User: A cysteine, the first of a CxxC motif, marks this site on a glutaredoxin family protein from Gammaproteobacteria. How does the nanobody approach it?

Target: MSLQFSLYTRSRCGLCDLLHEDLLSLCRGRDVQVVSIDIDRDPALVQRYGLRVPVLVCEGRVICEGRLDREAVRAVLDRAAGRAEVN

Starting nanobody: QVQLVESGGGLVQPGGSLRLSCAASGFSLSSARVNWYRQVPGQGLEWVTSIYVGYPPEYADSVKGRFTVSRDNPKSTVSLQMNSLKPEDTGVYYCMAIDHDYDLIPHWGQGTQVTVSS

Computed backbone of the complex, before any changes:
Amino acid sequence: MSLQFSLYTRSRCGLCDLLHEDLLSLCRGRDVQVVSIDIDRDPALVQRYGLRVPVLVCEGRVICEGRLDREAVRAVLDRAAGRAEVN
Amino acid sequence: QVQLVESGGGLVQPGGSLRLSCAASGFSLSSARVNWYRQVPGQGLEWVTSIYVGYPPEYADSVKGRFTVSRDNPKSTVSLQMNSLKPEDTGVYYCMAIDHDYDLIPHWGQGTQVTVSS
Repeated sequence: MSLQFSLYTRSRCGLCDLLHEDLLSLCRGRDVQVVSIDIDRDPALVQRYGLRVPVLVCEGRVICEGRLDREAVRAVLDRAAGRAEVN
Repeated sequence: QVQLVESGGGLVQPGGSLRLSCAASGFSLSSARVNWYRQVPGQGLEWVTSIYVGYPPEYADSVKGRFTVSRDNPKSTVSLQMNSLKPEDTGVYYCMAIDHDYDLIPHWGQGTQVTVSS
């Protein structure tokens, strides 16, 4: 399975839309999946992430919140590419 | 104190209509995001609809075309008009509000029972 980013998001959220767009641009040409998860459809996710959205998670860890951290995301992408090259 | 109170539930025959109301005190719903959820017997909470100022409402596929959510800002209420009700719509309906201008904490009502049965 290729690398997967989970983006916890909310509809009608400008910061959420901006982070999503920036992430897709940064991931263009990479073997990754970006999955958007609307927290309002699950009350447990509202409780956990409602004050924090957007929240970007990969491999069970929060990569960034609010705004895209390009360096942090690039590091994750580069680490995944390095693993594929070694194997 | 912030309070949400749902009302308008009851017993109705299949094909009937009910209008639920969610009234806020202690804060304004005019800038709040309001979600409706329902607790259907034998299932967990299920998202029904969301309404947020300046945007079209969103609905779960199971209720589109039958339910309409609306906001009355002067009265600080949100209403859920439920038409063409089915037995599957039976459950306890909750409103939940998040007001970005107040505390960003989800606030829940107590729930109102809707029973659709012949």

Advisor: All structures and binding effects here are inferred by computation, not observed. Numbering runs sequentially along each chain. The nanobody's CDR2 meets target R12, beside that cysteine, C13, while CDR1 reaches target D40 and the framework covers target R41 and P43.

User: Binder V53, in CDR2, has no steady target contact. Is V53E expected to keep, gain or lose binding?

Advisor: Likely to keep it, though the variant's placement is uncertain. The starting sequence remains the working design.

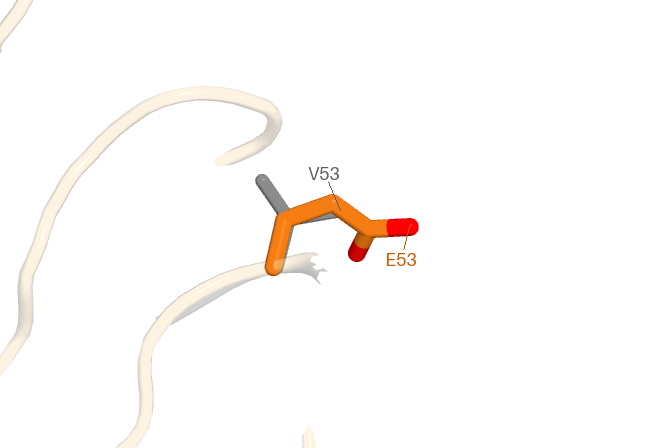
V53E on the earlier pose, with the old side chain gray, the new one orange, and no target residue (blue elsewhere) near enough to draw. Only one of the repeated predictions is pictured each time, with dashes for its possible hydrogen bonds; a bond that most other predictions lack is treated as absent in the text.

User: In CDR2, P56 makes a backbone hydrogen bond to target R12. How does P56D affect the favourability of binding?

Advisor: It is predicted to be about the same, and the mutation is left behind. Aspartate makes no steady contact and binder M96 leaves target V46, so these contacts seem dispensable.

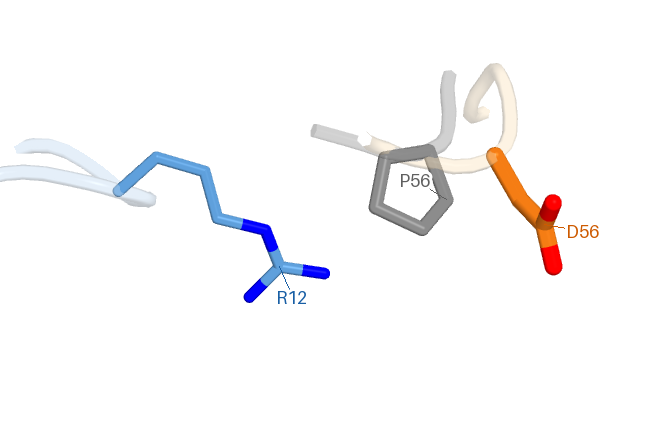
P56D beside target R12.

User: N35, in CDR1, hydrogen-bonds to target D40. Does N35R improve or worsen binding?

Advisor: It is predicted to worsen it. No reliable pose emerges. Arginine complements aspartate in charge, but may be too long for this spot.

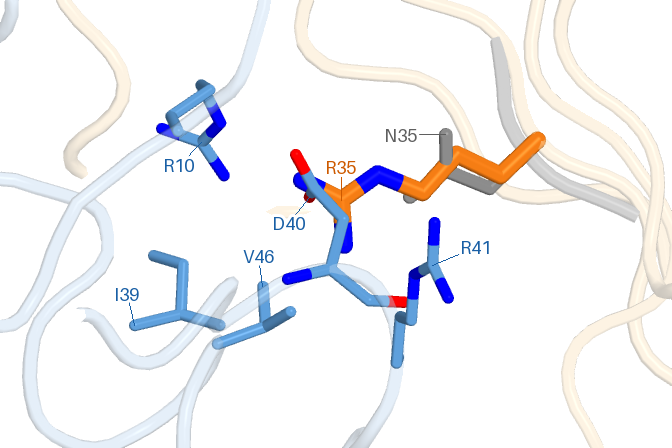
N35R on the earlier pose, among target R10, D40 and R41.

User: Y52, in CDR2, rests against target R12. Should Y52E keep, gain or lose binding?

Advisor: Likely to gain, and it enters the working design. Glutamate still lies against R12 and adds a hydrogen bond to target S11, probably suiting this polar, positive loop. The pose shifts: binder R33 leaves target R10 and S11 and forms a salt bridge with target D38, while binder I98 and H100 settle against R10 and R12 respectively.

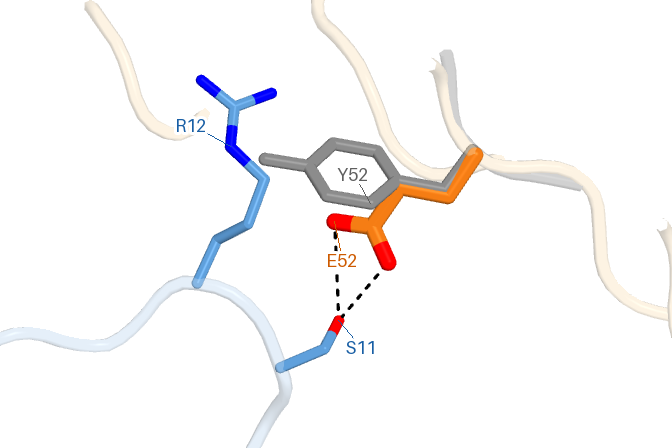
Y52E near target S11 and R12, with the old binder laid onto the new pose.

User: H100, in CDR3, touches target R12 and hydrogen-bonds to the backbone of target S11. What does H100E do to the favourability of binding?

Advisor: It goes down in the prediction, so histidine stays. The pose is uncertain, but nearby arginines are apparently not enough to make an acid welcome.

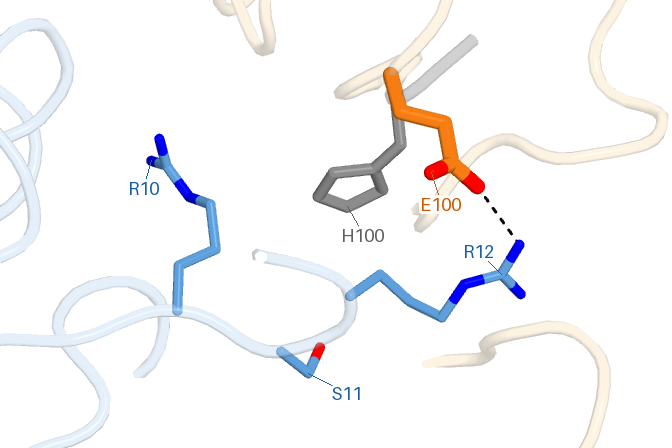
H100E near target R10, S11 and R12.

User: P106, in CDR3, only grazes target R10, G50 and L51. Is P106T better or worse?

Advisor: Predicted to be worse. Threonine just brushes R10, while binder M96 and I105 lose target V46 and L51 respectively. A short, branched side chain may sit poorly against this hydrophobic patch.

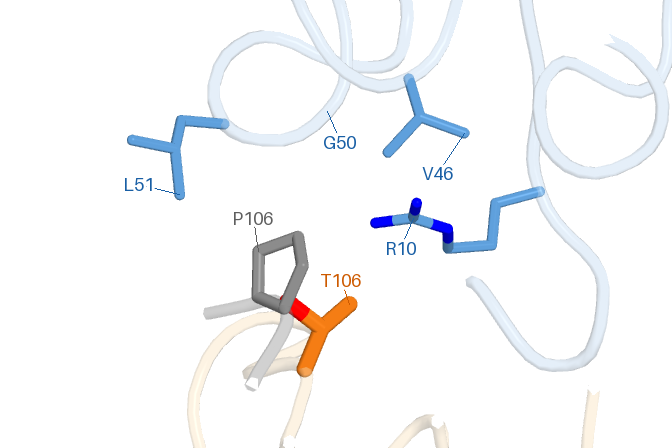
P106T with target R10, V46, G50 and L51.

User: Binder E52 hydrogen-bonds to target S11 and lies against R12. Would E52H keep, gain or lose binding?

Advisor: Likely to lose a great deal. There is no dependable pose, but losing the negative charge beside R12 is a plausible cause.

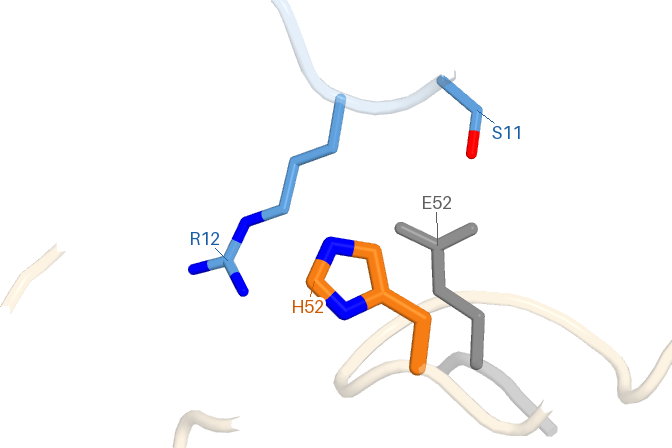
E52H beside target S11 and R12.

User: R33, in CDR1, forms salt bridges with target D38 and D40. How does R33Y affect favourability?

Advisor: It is expected to go down. The variant cannot be placed confidently; presumably neutral tyrosine is a poor substitute for a positive charge between aspartates.

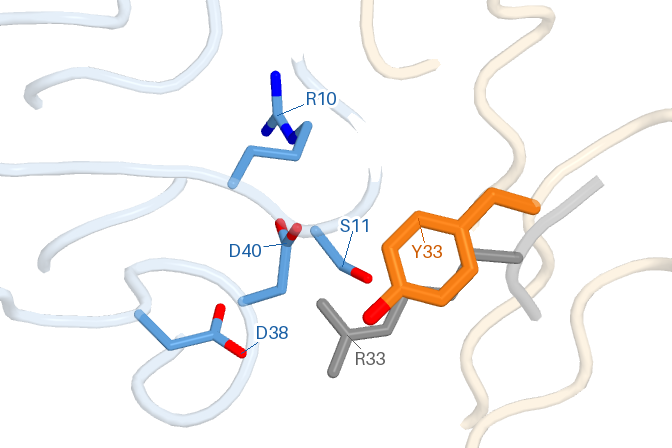
R33Y with target R10, S11, D38 and D40.

User: Binder R33 holds those aspartates, Y55 in CDR2 has no steady partner, and H100 meets target S11 and R12. Does R33G+Y55E+H100L improve or worsen binding?

Advisor: It is predicted to worsen it greatly, with no reliable pose. Removing the partners of both the acidic patch and the arginine loop could explain this, though blame cannot be divided.

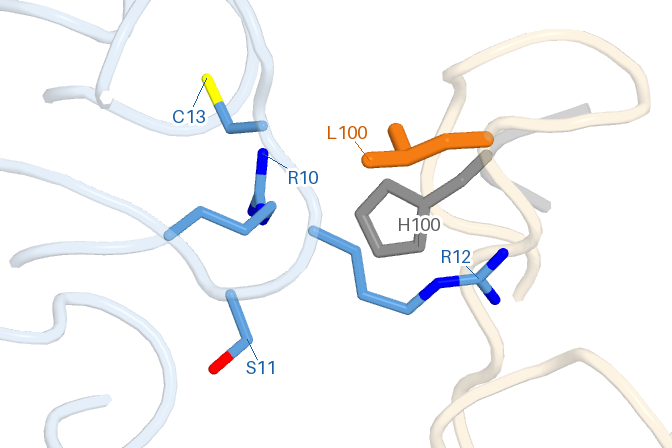
H100L near target R10, S11, R12 and C13.

User: In CDR3, I98 leans on target R10, while Y102 and D103 touch nothing steadily. Is I98V+Y102L+D103P expected to keep, gain or lose binding?

Advisor: Likely to gain, and all three are carried forward. Valine still leans on R10, the others make no lasting contact, and binder I105 leaves target L51. The contacts do not explain the gain, and no single mutation can be credited.

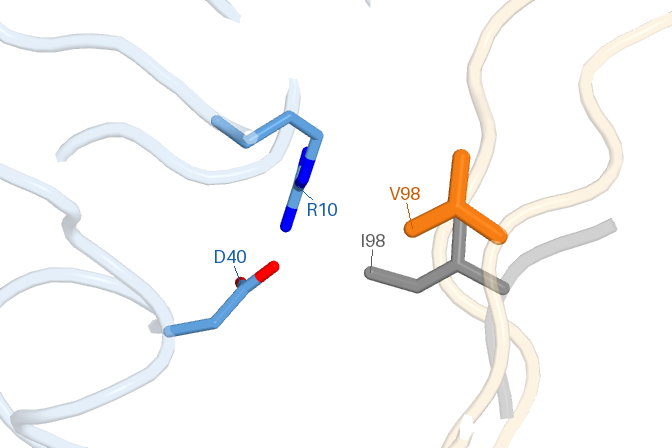
I98V with target R10 and D40.

User: Binder P106 now rests on target L51. How does P106Q affect favourability?

Advisor: It is predicted to go up, and glutamine joins the working design. It keeps L51 and hydrogen-bonds to target R10, probably because it offers both length and a polar tip. The backbones of binder V53 and P103 also bond to target R12 and R10 respectively, although binder L104 leaves target C13.

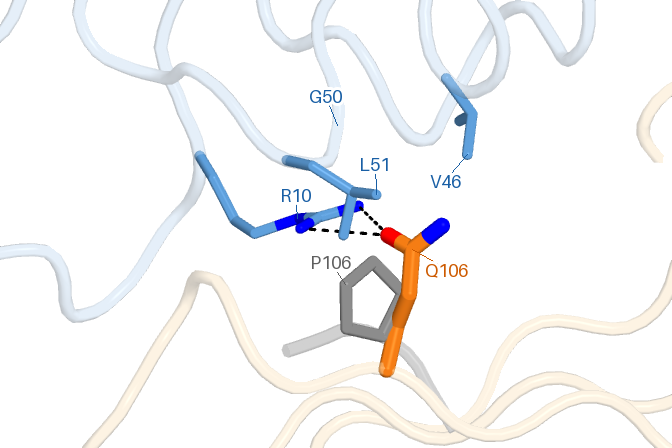
P106Q among target R10, V46, G50 and L51.

User: Binder E52 bonds to target S11 and now forms a salt bridge with R12. Binder V98 touches target R10, and P103 bonds to R10 and rests on it and C13. Does E52H+V98I+P103G help or hurt?

Advisor: It is predicted to hurt badly. Histidine keeps the S11 bond but lacks the salt bridge, isoleucine keeps R10, and glycine loses contact. E52H is the natural suspect, given its earlier result alone.

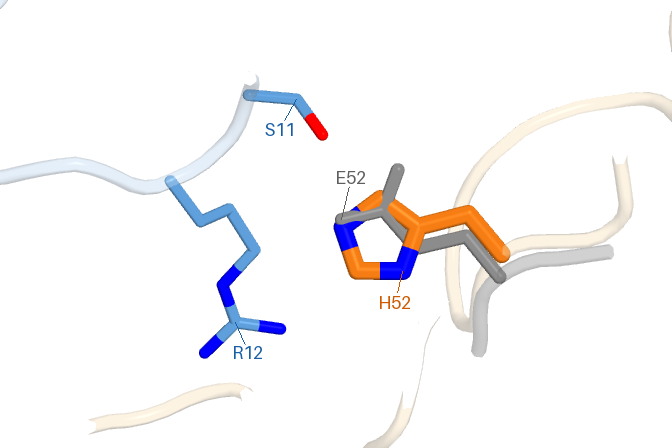
E52H with target S11 and R12.

User: Binder V53 bonds through its backbone to target R12, P103 meets target R10 and C13, and Q106 meets R10 and L51. Should V53E+P103Y+Q106Y keep, gain or lose binding?

Advisor: Likely to lose heavily. The backbone bond survives and Y106 covers target V46, G50 and L51, but Y103 has no steady contact. Neither tyrosine bonds to R10, which may outweigh the added hydrophobic packing.

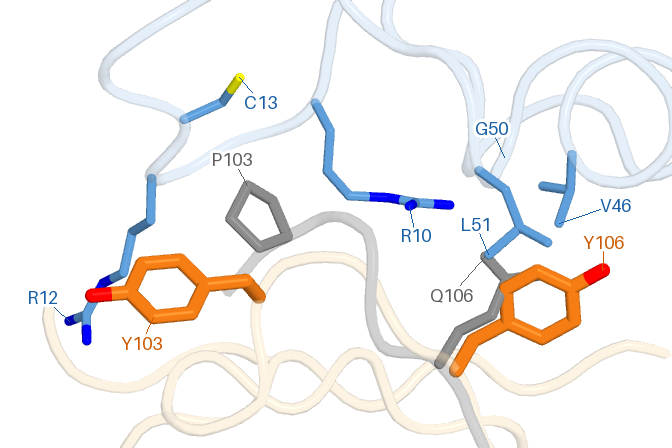
Q106Y and P103Y with target R10, R12, C13, V46, G50 and L51.

User: Binder R33 pairs with target D38 and D40, E58 in CDR2 sits near the like-charged D38, and L104 in CDR3 covers target L51, R52 and V53. What does R33G+E58D+L104T do to favourability?

Advisor: It falls sharply in the prediction. D58 gains a salt bridge to target R41, but glycine holds nothing, threonine keeps only L51, and binder E52 loses its bonds to target S11 and R12. Losing R33 probably contributes.

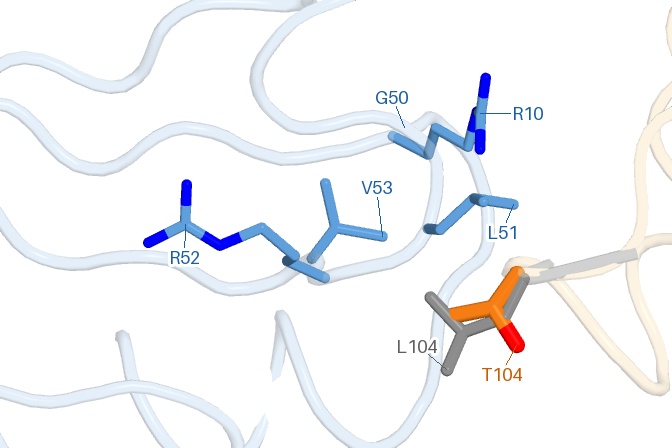
L104T with target R10, G50, L51, R52 and V53.

User: Does E58D alone, changing that acid near target D38, improve or worsen binding?

Advisor: Neither; it is predicted to be neutral, despite the salt bridge to target R41, so E58 stays. This points to R33G, L104T or the combination for the previous loss.

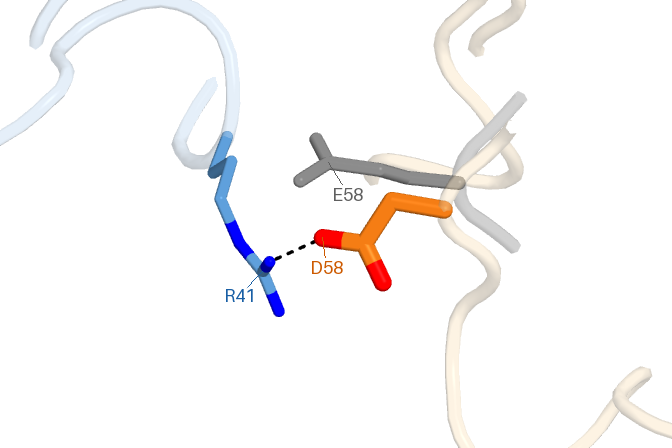
E58D beside target R41.

User: Binder P103 touches target R10 and C13, with a backbone bond to R10. Would P103G alone keep, gain or lose binding?

Advisor: Likely to gain, and it joins the working design. Glycine makes no steady contact, but binder D99 gains a salt bridge to target R12, and the backbone of binder S31 bonds there too. Binder E52 and V53 give up their bonds to R12, and L104 leaves target L51. Added flexibility may let CDR3 settle differently.

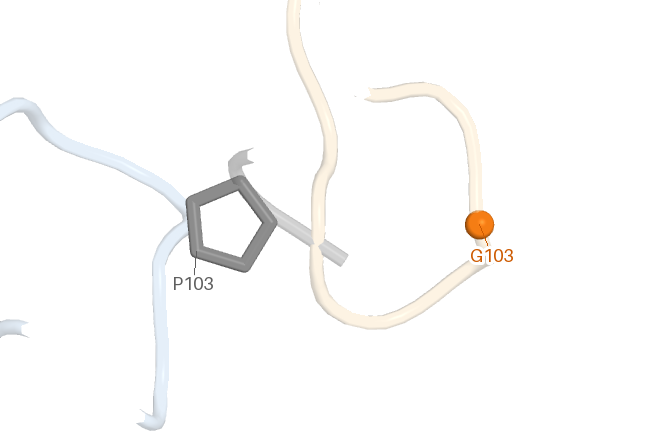
P103G, with the old binder laid onto the new pose and no target residue near enough to draw.

User: Binder R33 pairs with the target aspartates, D101 in CDR3 hydrogen-bonds to the backbone of target G14, and Q106 meets target R10, G50 and L51. How does R33Q+D101H+Q106E affect favourability?

Advisor: It is expected to drop steeply. No trustworthy pose emerges. Each mutation alters the charge at a polar contact, so any could contribute.

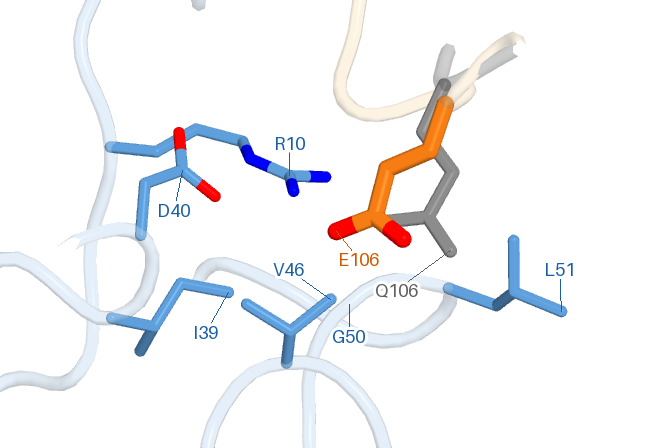
Q106E on the earlier pose, near target R10, D40, V46 and L51.

User: Binder V34 in CDR1 and V53 have no steady contacts, while D101 bonds to target G14. Does V34T+V53E+D101G improve or worsen binding?

Advisor: It is predicted to worsen it. E53 only skims target R12, and the others touch nothing steadily. Binder E52 regains its salt bridge to R12, but D99 loses its own, and H100 loses a hydrogen bond to target R10, suggesting a loosened CDR3.

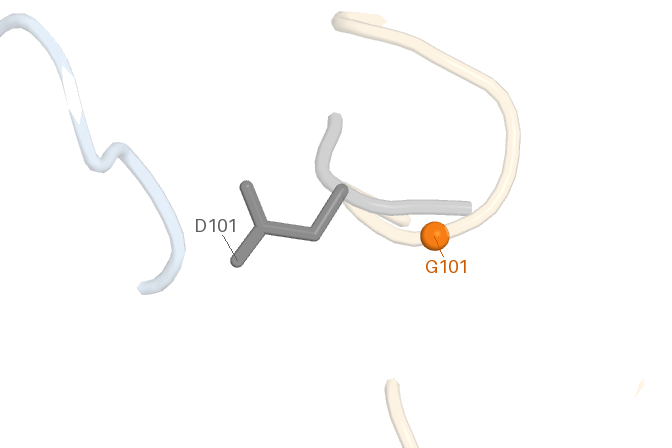
D101G, with the old binder laid onto the new pose and no target residue near enough to draw.

User: Is D101G alone, replacing that partner of target G14, expected to keep, gain or lose binding?

Advisor: Likely to lose, so it could account for the previous result. The G14 bond disappears, and binder H100 moves from target R10 to R12. Aspartate probably anchors CDR3 at the start of the target helix, where backbone NH groups tend to welcome an acid.

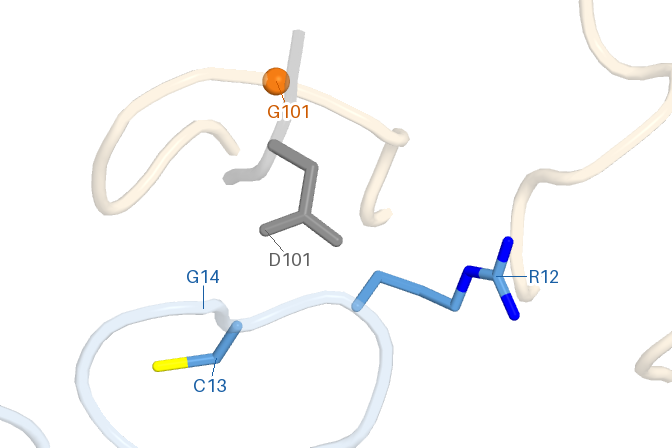
D101G near target R12, C13 and G14.

User: Which design comes out best, and what does this target want?

Advisor: The best carries Y52E+I98V+Y102L+D103G+P106Q. It is predicted to bind far better than the start, with a confidently modelled interface.

Final nanobody: QVQLVESGGGLVQPGGSLRLSCAASGFSLSSARVNWYRQVPGQGLEWVTSIEVGYPPEYADSVKGRFTVSRDNPKSTVSLQMNSLKPEDTGVYYCMAVDHDLGLIQHWGQGTQVTVSS

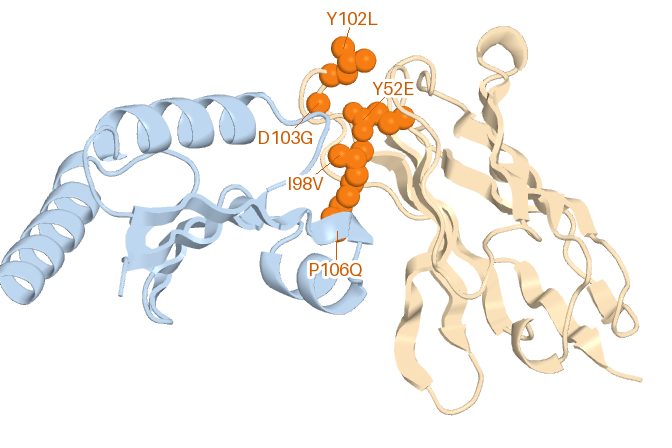
The final complex, with the target pale blue, the binder pale orange, and changed side chains as orange spheres.

The predictions favor binder R33 facing target D38 and D40, with compact N35 beside it. Along the target's arginine loop, they favor glutamate at binder 52 for S11, histidine at 100 for R10 and C13, and aspartate at 101 for the G14 backbone. Binder V98 and D99 meet target R10 and R12 respectively. Glycine suits binder 103, and glutamine at 106 links target R10 to G50 and L51. Framework Y37, L45 and W47, never varied, cover target D40, R41 and P43.

They disfavor replacing binder R33 or D101, and placing arginine at 35, histidine at 52, glutamate at 100 or threonine at 106. Acids appear useful only where they fit: those tried alone at binder 53, 56 and 58 bring no predicted gain.